Client: What surface does the binder cover on this target, the XRE family transcriptional regulator from Bombilactobacillus bombi?

The target sequence is MTINQLLCKERKKQHLSVRKLAEIIQIKYDYFVSKSTLNYIEQPGKGIDAKLLFILIDYYQLDIVKIQNIFLAEKNKKNSHKE

The starting binder, an 86-residue minibinder, is DEEELAEEALEFWEYLIEMALETDDVLAMRMVLKFLRQILELLKKQGADPKVIEEFEKMYEEFEKEIERFEREEEEEEEEEEEKEQ

Modelled complex:
Amino acid sequence: MTINQLLCKERKKQHLSVRKLAEIIQIKYDYFVSKSTLNYIEQPGKGIDAKLLFILIDYYQLDIVKIQNIFLAEKNKKNSHKE
Amino acid sequence: DEEELAEEALEFWEYLIEMALETDDVLAMRMVLKFLRQILELLKKQGADPKVIEEFEKMYEEFEKEIERFEREEEEEEEEEEEKEQ
Repeated sequence: MTINQLLCKERKKQHLSVRKLAEIIQIKYDYFVSKSTLNYIEQPGKGIDAKLLFILIDYYQLDIVKIQNIFLAEKNKKNSHKE
Repeated sequence: DEEELAEEALEFWEYLIEMALETDDVLAMRMVLKFLRQILELLKKQGADPKVIEEFEKMYEEFEKEIERFEREEEEEEEEEEEKEQ
């Protein structure tokens, strides 16, 4: 499971549209993000703006160990190709 | 290999800190500092290798110093603007 997929699952778990999530982020964190950006970052392999990622981790109260493990799993796949 | 996994975790957190610093946003930096605190507390609770804990503590302290330097620079800029307005 990628970080993009986790963000998508968490949004749907809370029954939030991307529009509503954008409103929450703008109000709570004073950060402008569009619906298009939120849809984009939930697609596998898409890059995520650093501050947006940190905001979503904080807002969703994501388990930081799970985040670390997702990133390490992706790194291990790339490292296996070095052989 | 537990040592290799610990080293990879440290590299990930160093990368995350670098990303936070590149934002030039103290709030983003403090969010990552908070995340780093959470992993530190978990490592201590689980009885992780003291050497690994020490490496994470060093990284936390260094990152906090960087954040405090950034905050001082912002305060100095605000003071200069106020003095010019007087």

Consultant: It covers a helical surface where hydrophobic side chains, including the target's F54, I57, I64 and F71, lie among polar ones such as K51, D58, Q68 and K75. The binder meets it with two helices and the loop between them. All the structures and outcomes here are computed predictions about that interface, and none is measured.

Client: Each step mutates the binder, starting from the best design so far. Does E8R retain, exceed or fall short of the starting design's binding?

Consultant: It is predicted to retain it. E8, in helix 1, only grazes the target's L72, K75, N76 and N79. Arginine packs against L72, but the binder's E11 loses its salt bridge to the target's K75. The gain and loss may cancel, and the mutation is not kept.

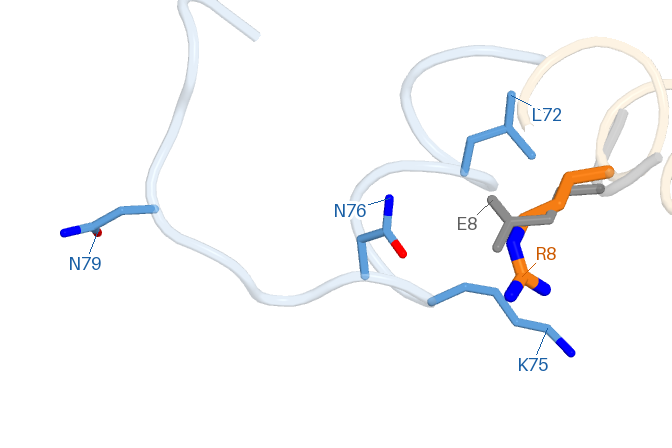
E8R beside the target's L72, K75, N76 and N79, with the old side chain gray, the new one orange and target residues blue. The close-ups each come from a single predicted structure, whose polar contacts are dashed; only those that persist from model to model count as bonds in the text.

Client: Tell me if L42G compromises binding.

Consultant: No, predicted binding is intact. L42, in helix 2, rests on the target's V65, and glycine gives that up, so the contact seems dispensable. With nothing gained, L42 stays.

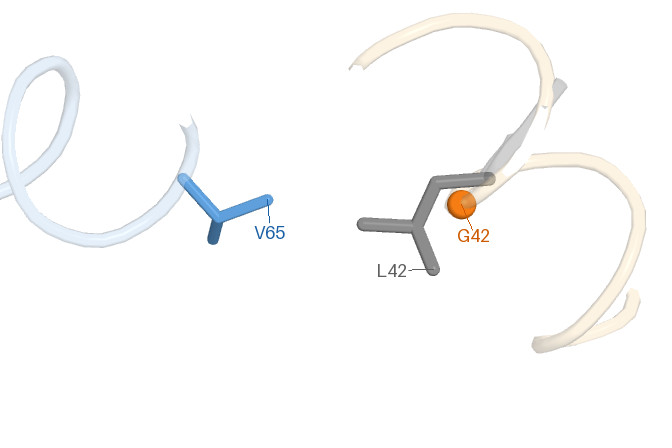
L42G with the target's V65.

Client: Would F35Y likely loosen the binder's hold?

Consultant: Yes, the predicted hold is weaker. F35, in helix 2, lies against the target's F54, I57, D58 and I64. Tyrosine keeps I57 and I64 and hydrogen-bonds to the backbone of D58, but loses F54. The binder's A28 and M31 also come away from the target's K51 and I55, respectively. Accommodating the hydroxyl may cost more packing than the bond repays.

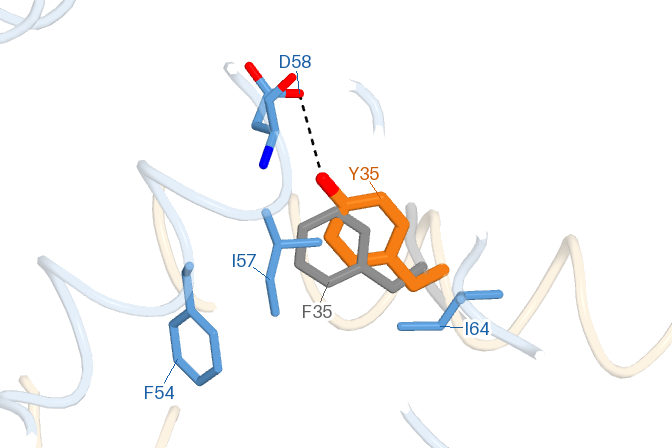
F35Y among the target's F54, I57, D58 and I64.

Client: How does F35M compare with the best design so far?

Consultant: It falls short in predicted binding. Methionine still reaches the target's F54, I57 and I64, but not D58, and the binder's A28 again leaves K51. Together with tyrosine, this suggests the site suits a flat, nonpolar ring better than a flexible chain or a ring with a polar tip. F35 stays.

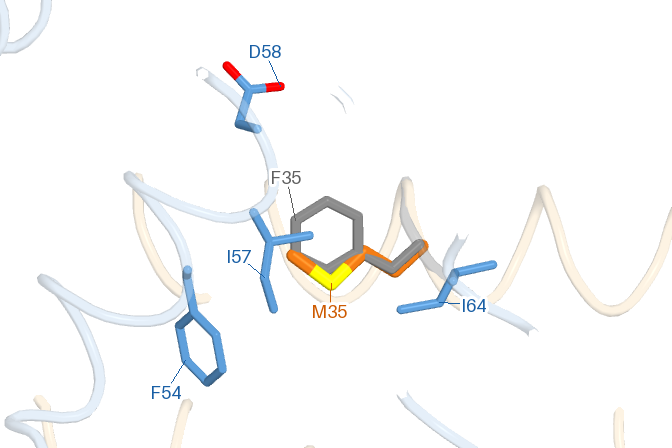
F35M among the target's F54, I57, D58 and I64.

Client: Does A20K compromise binding?

Consultant: Yes, severely in the prediction. A20, in helix 1, sets its methyl group against the target's F54. With lysine there is no reliable bound structure to inspect, but a long, charged side chain plausibly cannot fit so close to that ring. A20 stays.

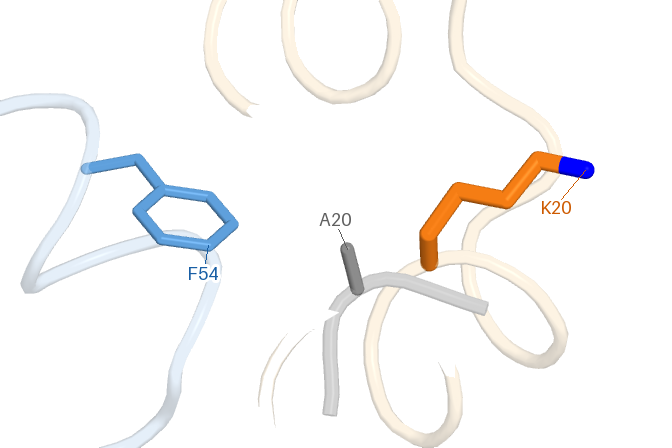
A20K with the target's F54.

Client: Is F12P likely to weaken the hold?

Consultant: Yes, the predicted hold is far weaker. F12, in helix 1, packs against the target's Q68 and F71, and the proline variant cannot be placed on the target with confidence. Proline lacks the backbone NH that a helix uses for hydrogen bonding, so it may distort the helix as well as remove packing. It is dropped.

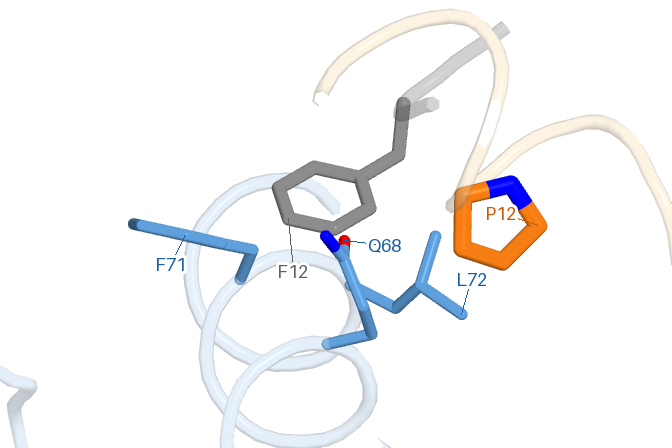
F12P near the target's Q68, F71 and L72.

Client: Does D25Y match, beat or trail the best design so far?

Consultant: It trails by a wide margin in predicted binding. D25, in the loop, lies against the target's K51 and forms a salt bridge with it. The variant's binding position is uncertain. Tyrosine cannot supply the negative charge, and its bulk may also disturb the loop. D25 stays.

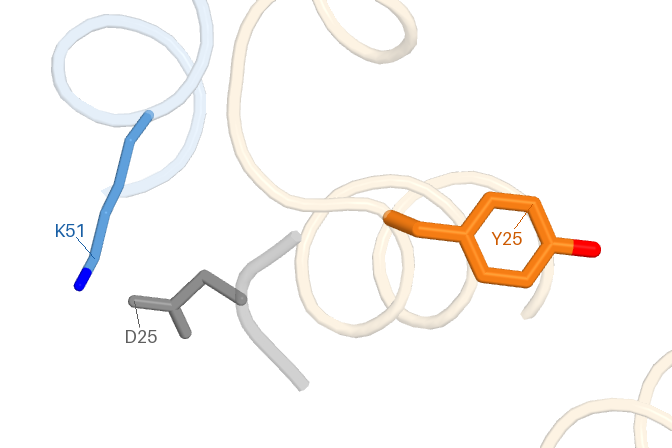
D25Y with the target's K51, the variant laid onto the earlier design's pose.

Client: Tell me whether A28V harms binding.

Consultant: No, binding is expected to be about the same. A28, in helix 2, touches the target's K51, and valine reaches F54 as well. The binder's T23 gains K51, while its M31 trades F54 for D58. The extra bulk seems to redistribute packing without improving it, so A28 stays.

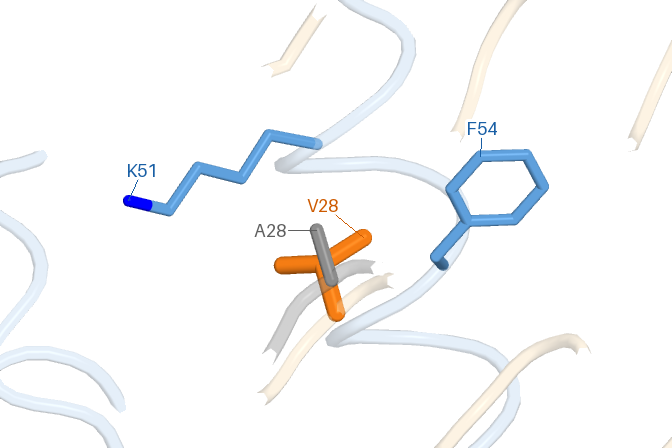
A28V with the target's K51 and F54.

Client: Would M31L likely compromise the hold?

Consultant: Unlikely; the hold is predicted to tighten. M31, in helix 2, packs against the target's Y29, F54 and I55. Leucine keeps F54 and I55 and adds D58, while the binder's L27 takes over Y29 and also meets K51. The shorter, branched side chain may fit more snugly and let its neighbor settle in. M31L is carried forward into the best design so far.

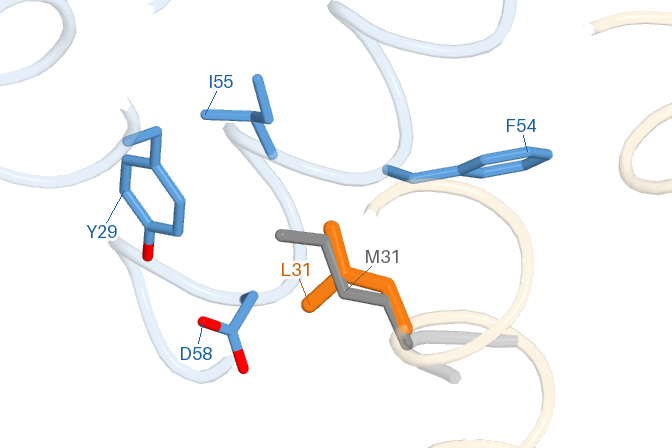
M31L among the target's Y29, F54, I55 and D58.

Client: Where does K45A stand against that design?

Consultant: It retains the predicted binding. Neither lysine nor alanine at this helix 2 position makes lasting contact with the target, which probably explains the indifference. K45 stays.

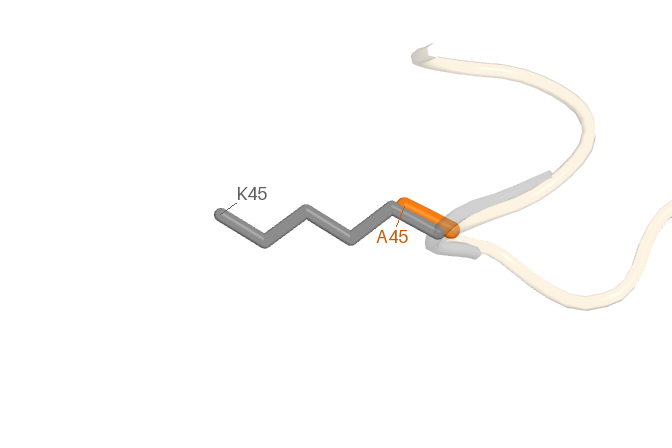
K45A, with no target residue close enough to be drawn.

Client: Does binding suffer with L16H?

Consultant: Yes, predicted binding drops sharply. L16, in helix 1, packs against the target's F54, and so does histidine. Around it, the binder's F12 loses Q68, M19 loses F54 and A28 loses K51, while its W13, L27 and I39 gain F54, I55 and V65, respectively. That reshuffle does not explain so large a drop; burying a polar ring against a hydrophobic surface may be the cost. L16 stays.

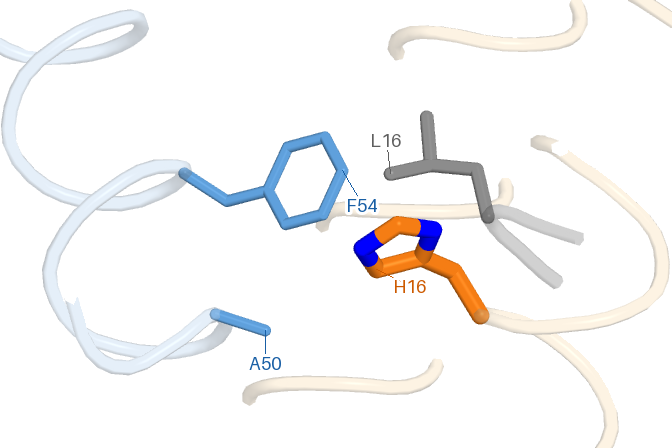
L16H with the target's A50 and F54.

Client: Is F12I likely to loosen the hold?

Consultant: Unlikely; the predicted hold is tighter. Isoleucine keeps phenylalanine's contacts with the target's Q68 and F71 and adds L72. The binder's E8 now packs against L72, its Y15 meets F71, and its L16 moves from F54 to F71. A more compact hydrophobic side chain, without proline's backbone penalty, seems to let helix 1 settle around F71 and L72. F12I joins M31L in the best design so far.

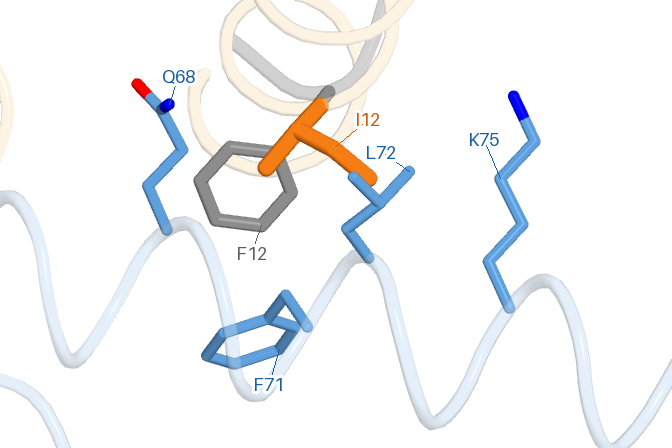
F12I near the target's Q68, F71, L72 and K75.

Client: Does I39R retain, exceed or fall short of that binding?

Consultant: It is predicted to retain it. I39, in helix 2, rests on the target's I64 and V65. Arginine keeps both contacts, presumably through its hydrocarbon stem, and hydrogen-bonds to Q68. The added bond brings no clear benefit, so I39 stays.

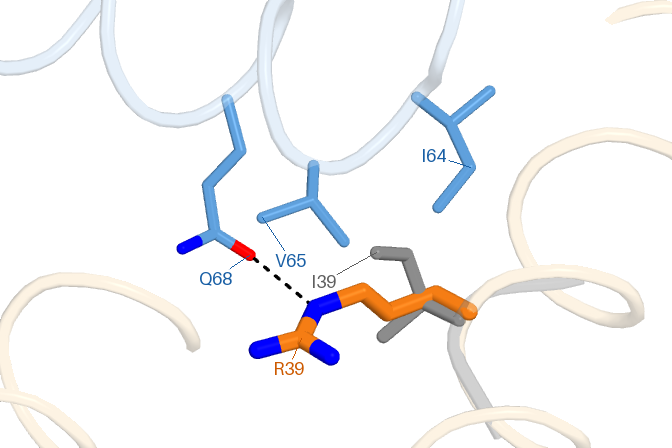
I39R with the target's I64, V65 and Q68.

Client: Tell me if L31A compromises binding.

Consultant: Yes, the predicted loss is large. L31 spans the target's F54, I55 and D58, and with alanine no dependable bound arrangement emerges. A methyl group is probably too small to fill the space that leucine or methionine occupies. L31 stays.

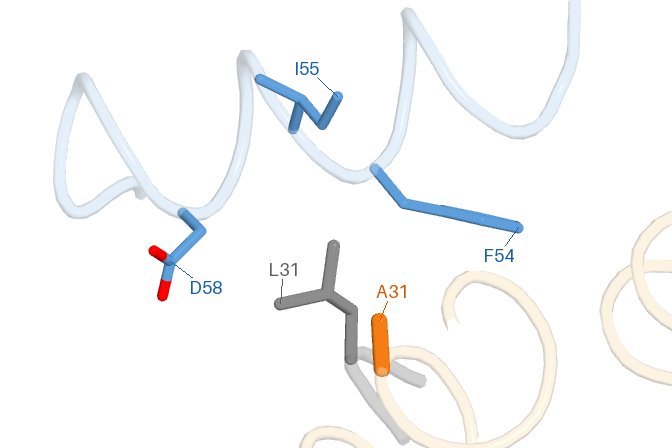
L31A with the target's F54, I55 and D58.

Client: Would W13M likely weaken the hold?

Consultant: Yes, greatly, according to the prediction. W13, in helix 1, packs against the target's I64 and hydrogen-bonds to Q68, and methionine does neither. The binder's F35 also loses F54 and D58, and its I39 loses V65. New contacts from the binder's E8 to Q68, L16 to F54 and F35 to D63 apparently cannot compensate. Tryptophan may both grip the target and help position helix 2, and it stays.

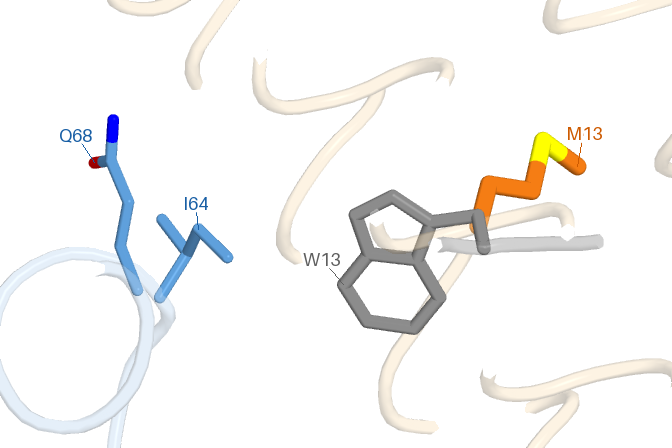
W13M with the target's I64 and Q68.

Client: How does Y15A measure up to the best design so far?

Consultant: It is about level in predicted binding. Y15, in helix 1, leans on the target's F71, and alanine loses that contact. The binder's I12 and L16 also cover F71, which may make the tyrosine dispensable. The mutation is not kept.

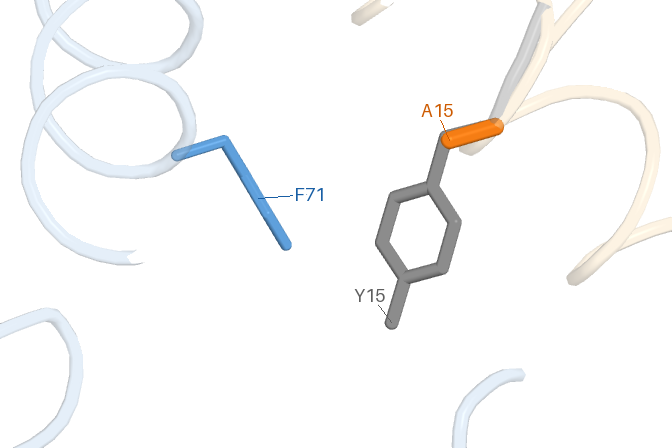
Y15A with the target's F71.

Client: Does L31F impair binding?

Consultant: Yes, predicted binding is weaker. Phenylalanine keeps leucine's contacts with the target's F54, I55 and D58 and reaches Y29, but the binder's L27 loses Y29 and I55. The ring seems to crowd out its neighbor. Across the variants here, a medium-sized hydrophobic side chain appears to fit best, and L31 stays.

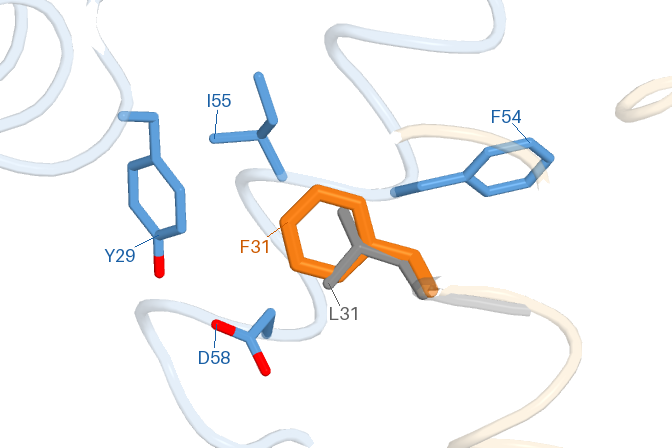
L31F among the target's Y29, F54, I55 and D58.

Client: Would the hold likely suffer with W13S?

Consultant: Yes, it is predicted to weaken. Serine gives up tryptophan's contacts with the target's I64 and Q68. As with methionine, the binder's F35 loses F54 and D58, which supports a positioning role for tryptophan. The binder's L27 also loses I55, while its I12, L31 and K34 gain packing with I64, Y29 and D58, respectively. The contacts do not clearly explain why serine costs less than methionine. W13 stays.

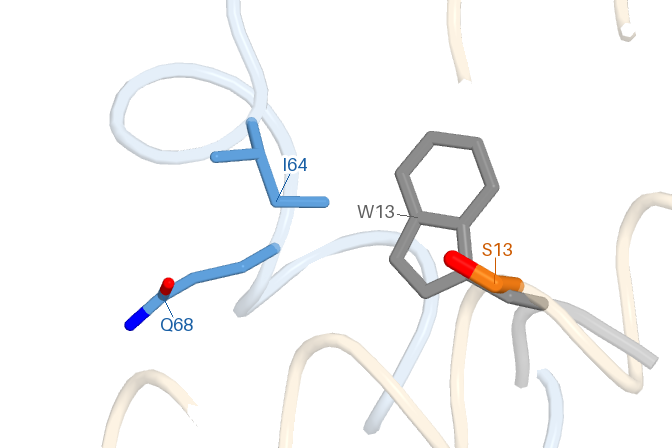
W13S with the target's I64 and Q68.

Client: Does K34G keep, improve or reduce binding?

Consultant: It keeps the predicted binding. K34, in helix 2, forms a salt bridge with the target's D58. Glycine removes it, and the binder's L27 slips off I55. The bridge may contribute little because water competes for both charges. K34 stays.

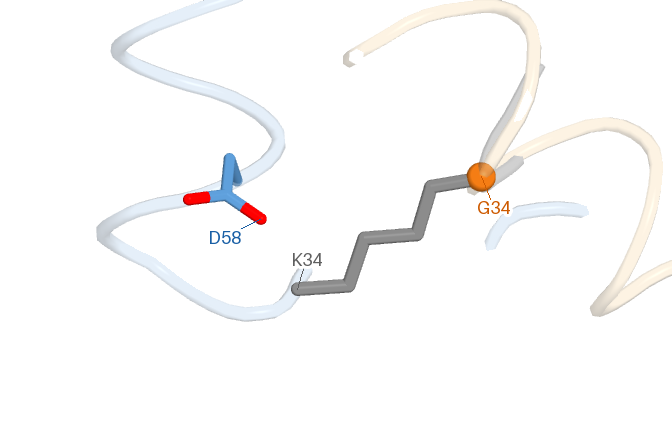
K34G with the target's D58.

Client: Which design is best overall?

Consultant: The one carrying M31L and F12I. Its predicted binding is far better than the starting design's, and its interface is modelled with confidence.

Its sequence is DEEELAEEALEIWEYLIEMALETDDVLAMRLVLKFLRQILELLKKQGADPKVIEEFEKMYEEFEKEIERFEREEEEEEEEEEEKEQ

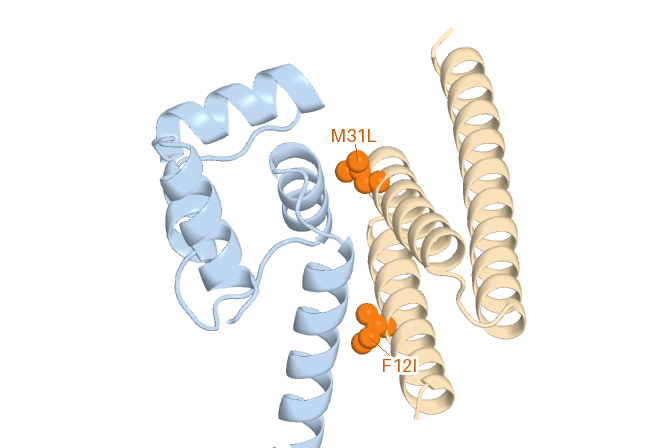
The whole final complex, with the target pale blue, the binder pale orange and the side chains that differ from the start as orange spheres.

Client: What does this target want from a binder?

Consultant: The predictions favor well-fitted hydrophobic packing. On the binder's helix 2, that means phenylalanine at 35 against the target's F54, I57 and I64, and leucine at 31 against F54 and I55, leaving room for the binder's L27. On helix 1, they favor isoleucine at 12 and leucine at 16 around the target's F71, with tryptophan at 13 to pack against I64 and hydrogen-bond to Q68. In the loop, they favor keeping aspartate at 25 opposite the target's K51.

They argue against proline at binder position 12, histidine at 16, lysine in place of the small alanine at 20, tyrosine at 25, a tiny or aromatic residue at 31, and the replacements tried at 13 and 35. Positions 8, 15, 28, 34, 39, 42 and 45 each tolerate the single mutation tried. Neither variant that adds a hydrogen bond at 35 or 39 improves predicted binding, so the predictions favor refining side-chain size and shape over the target's hydrophobic surface.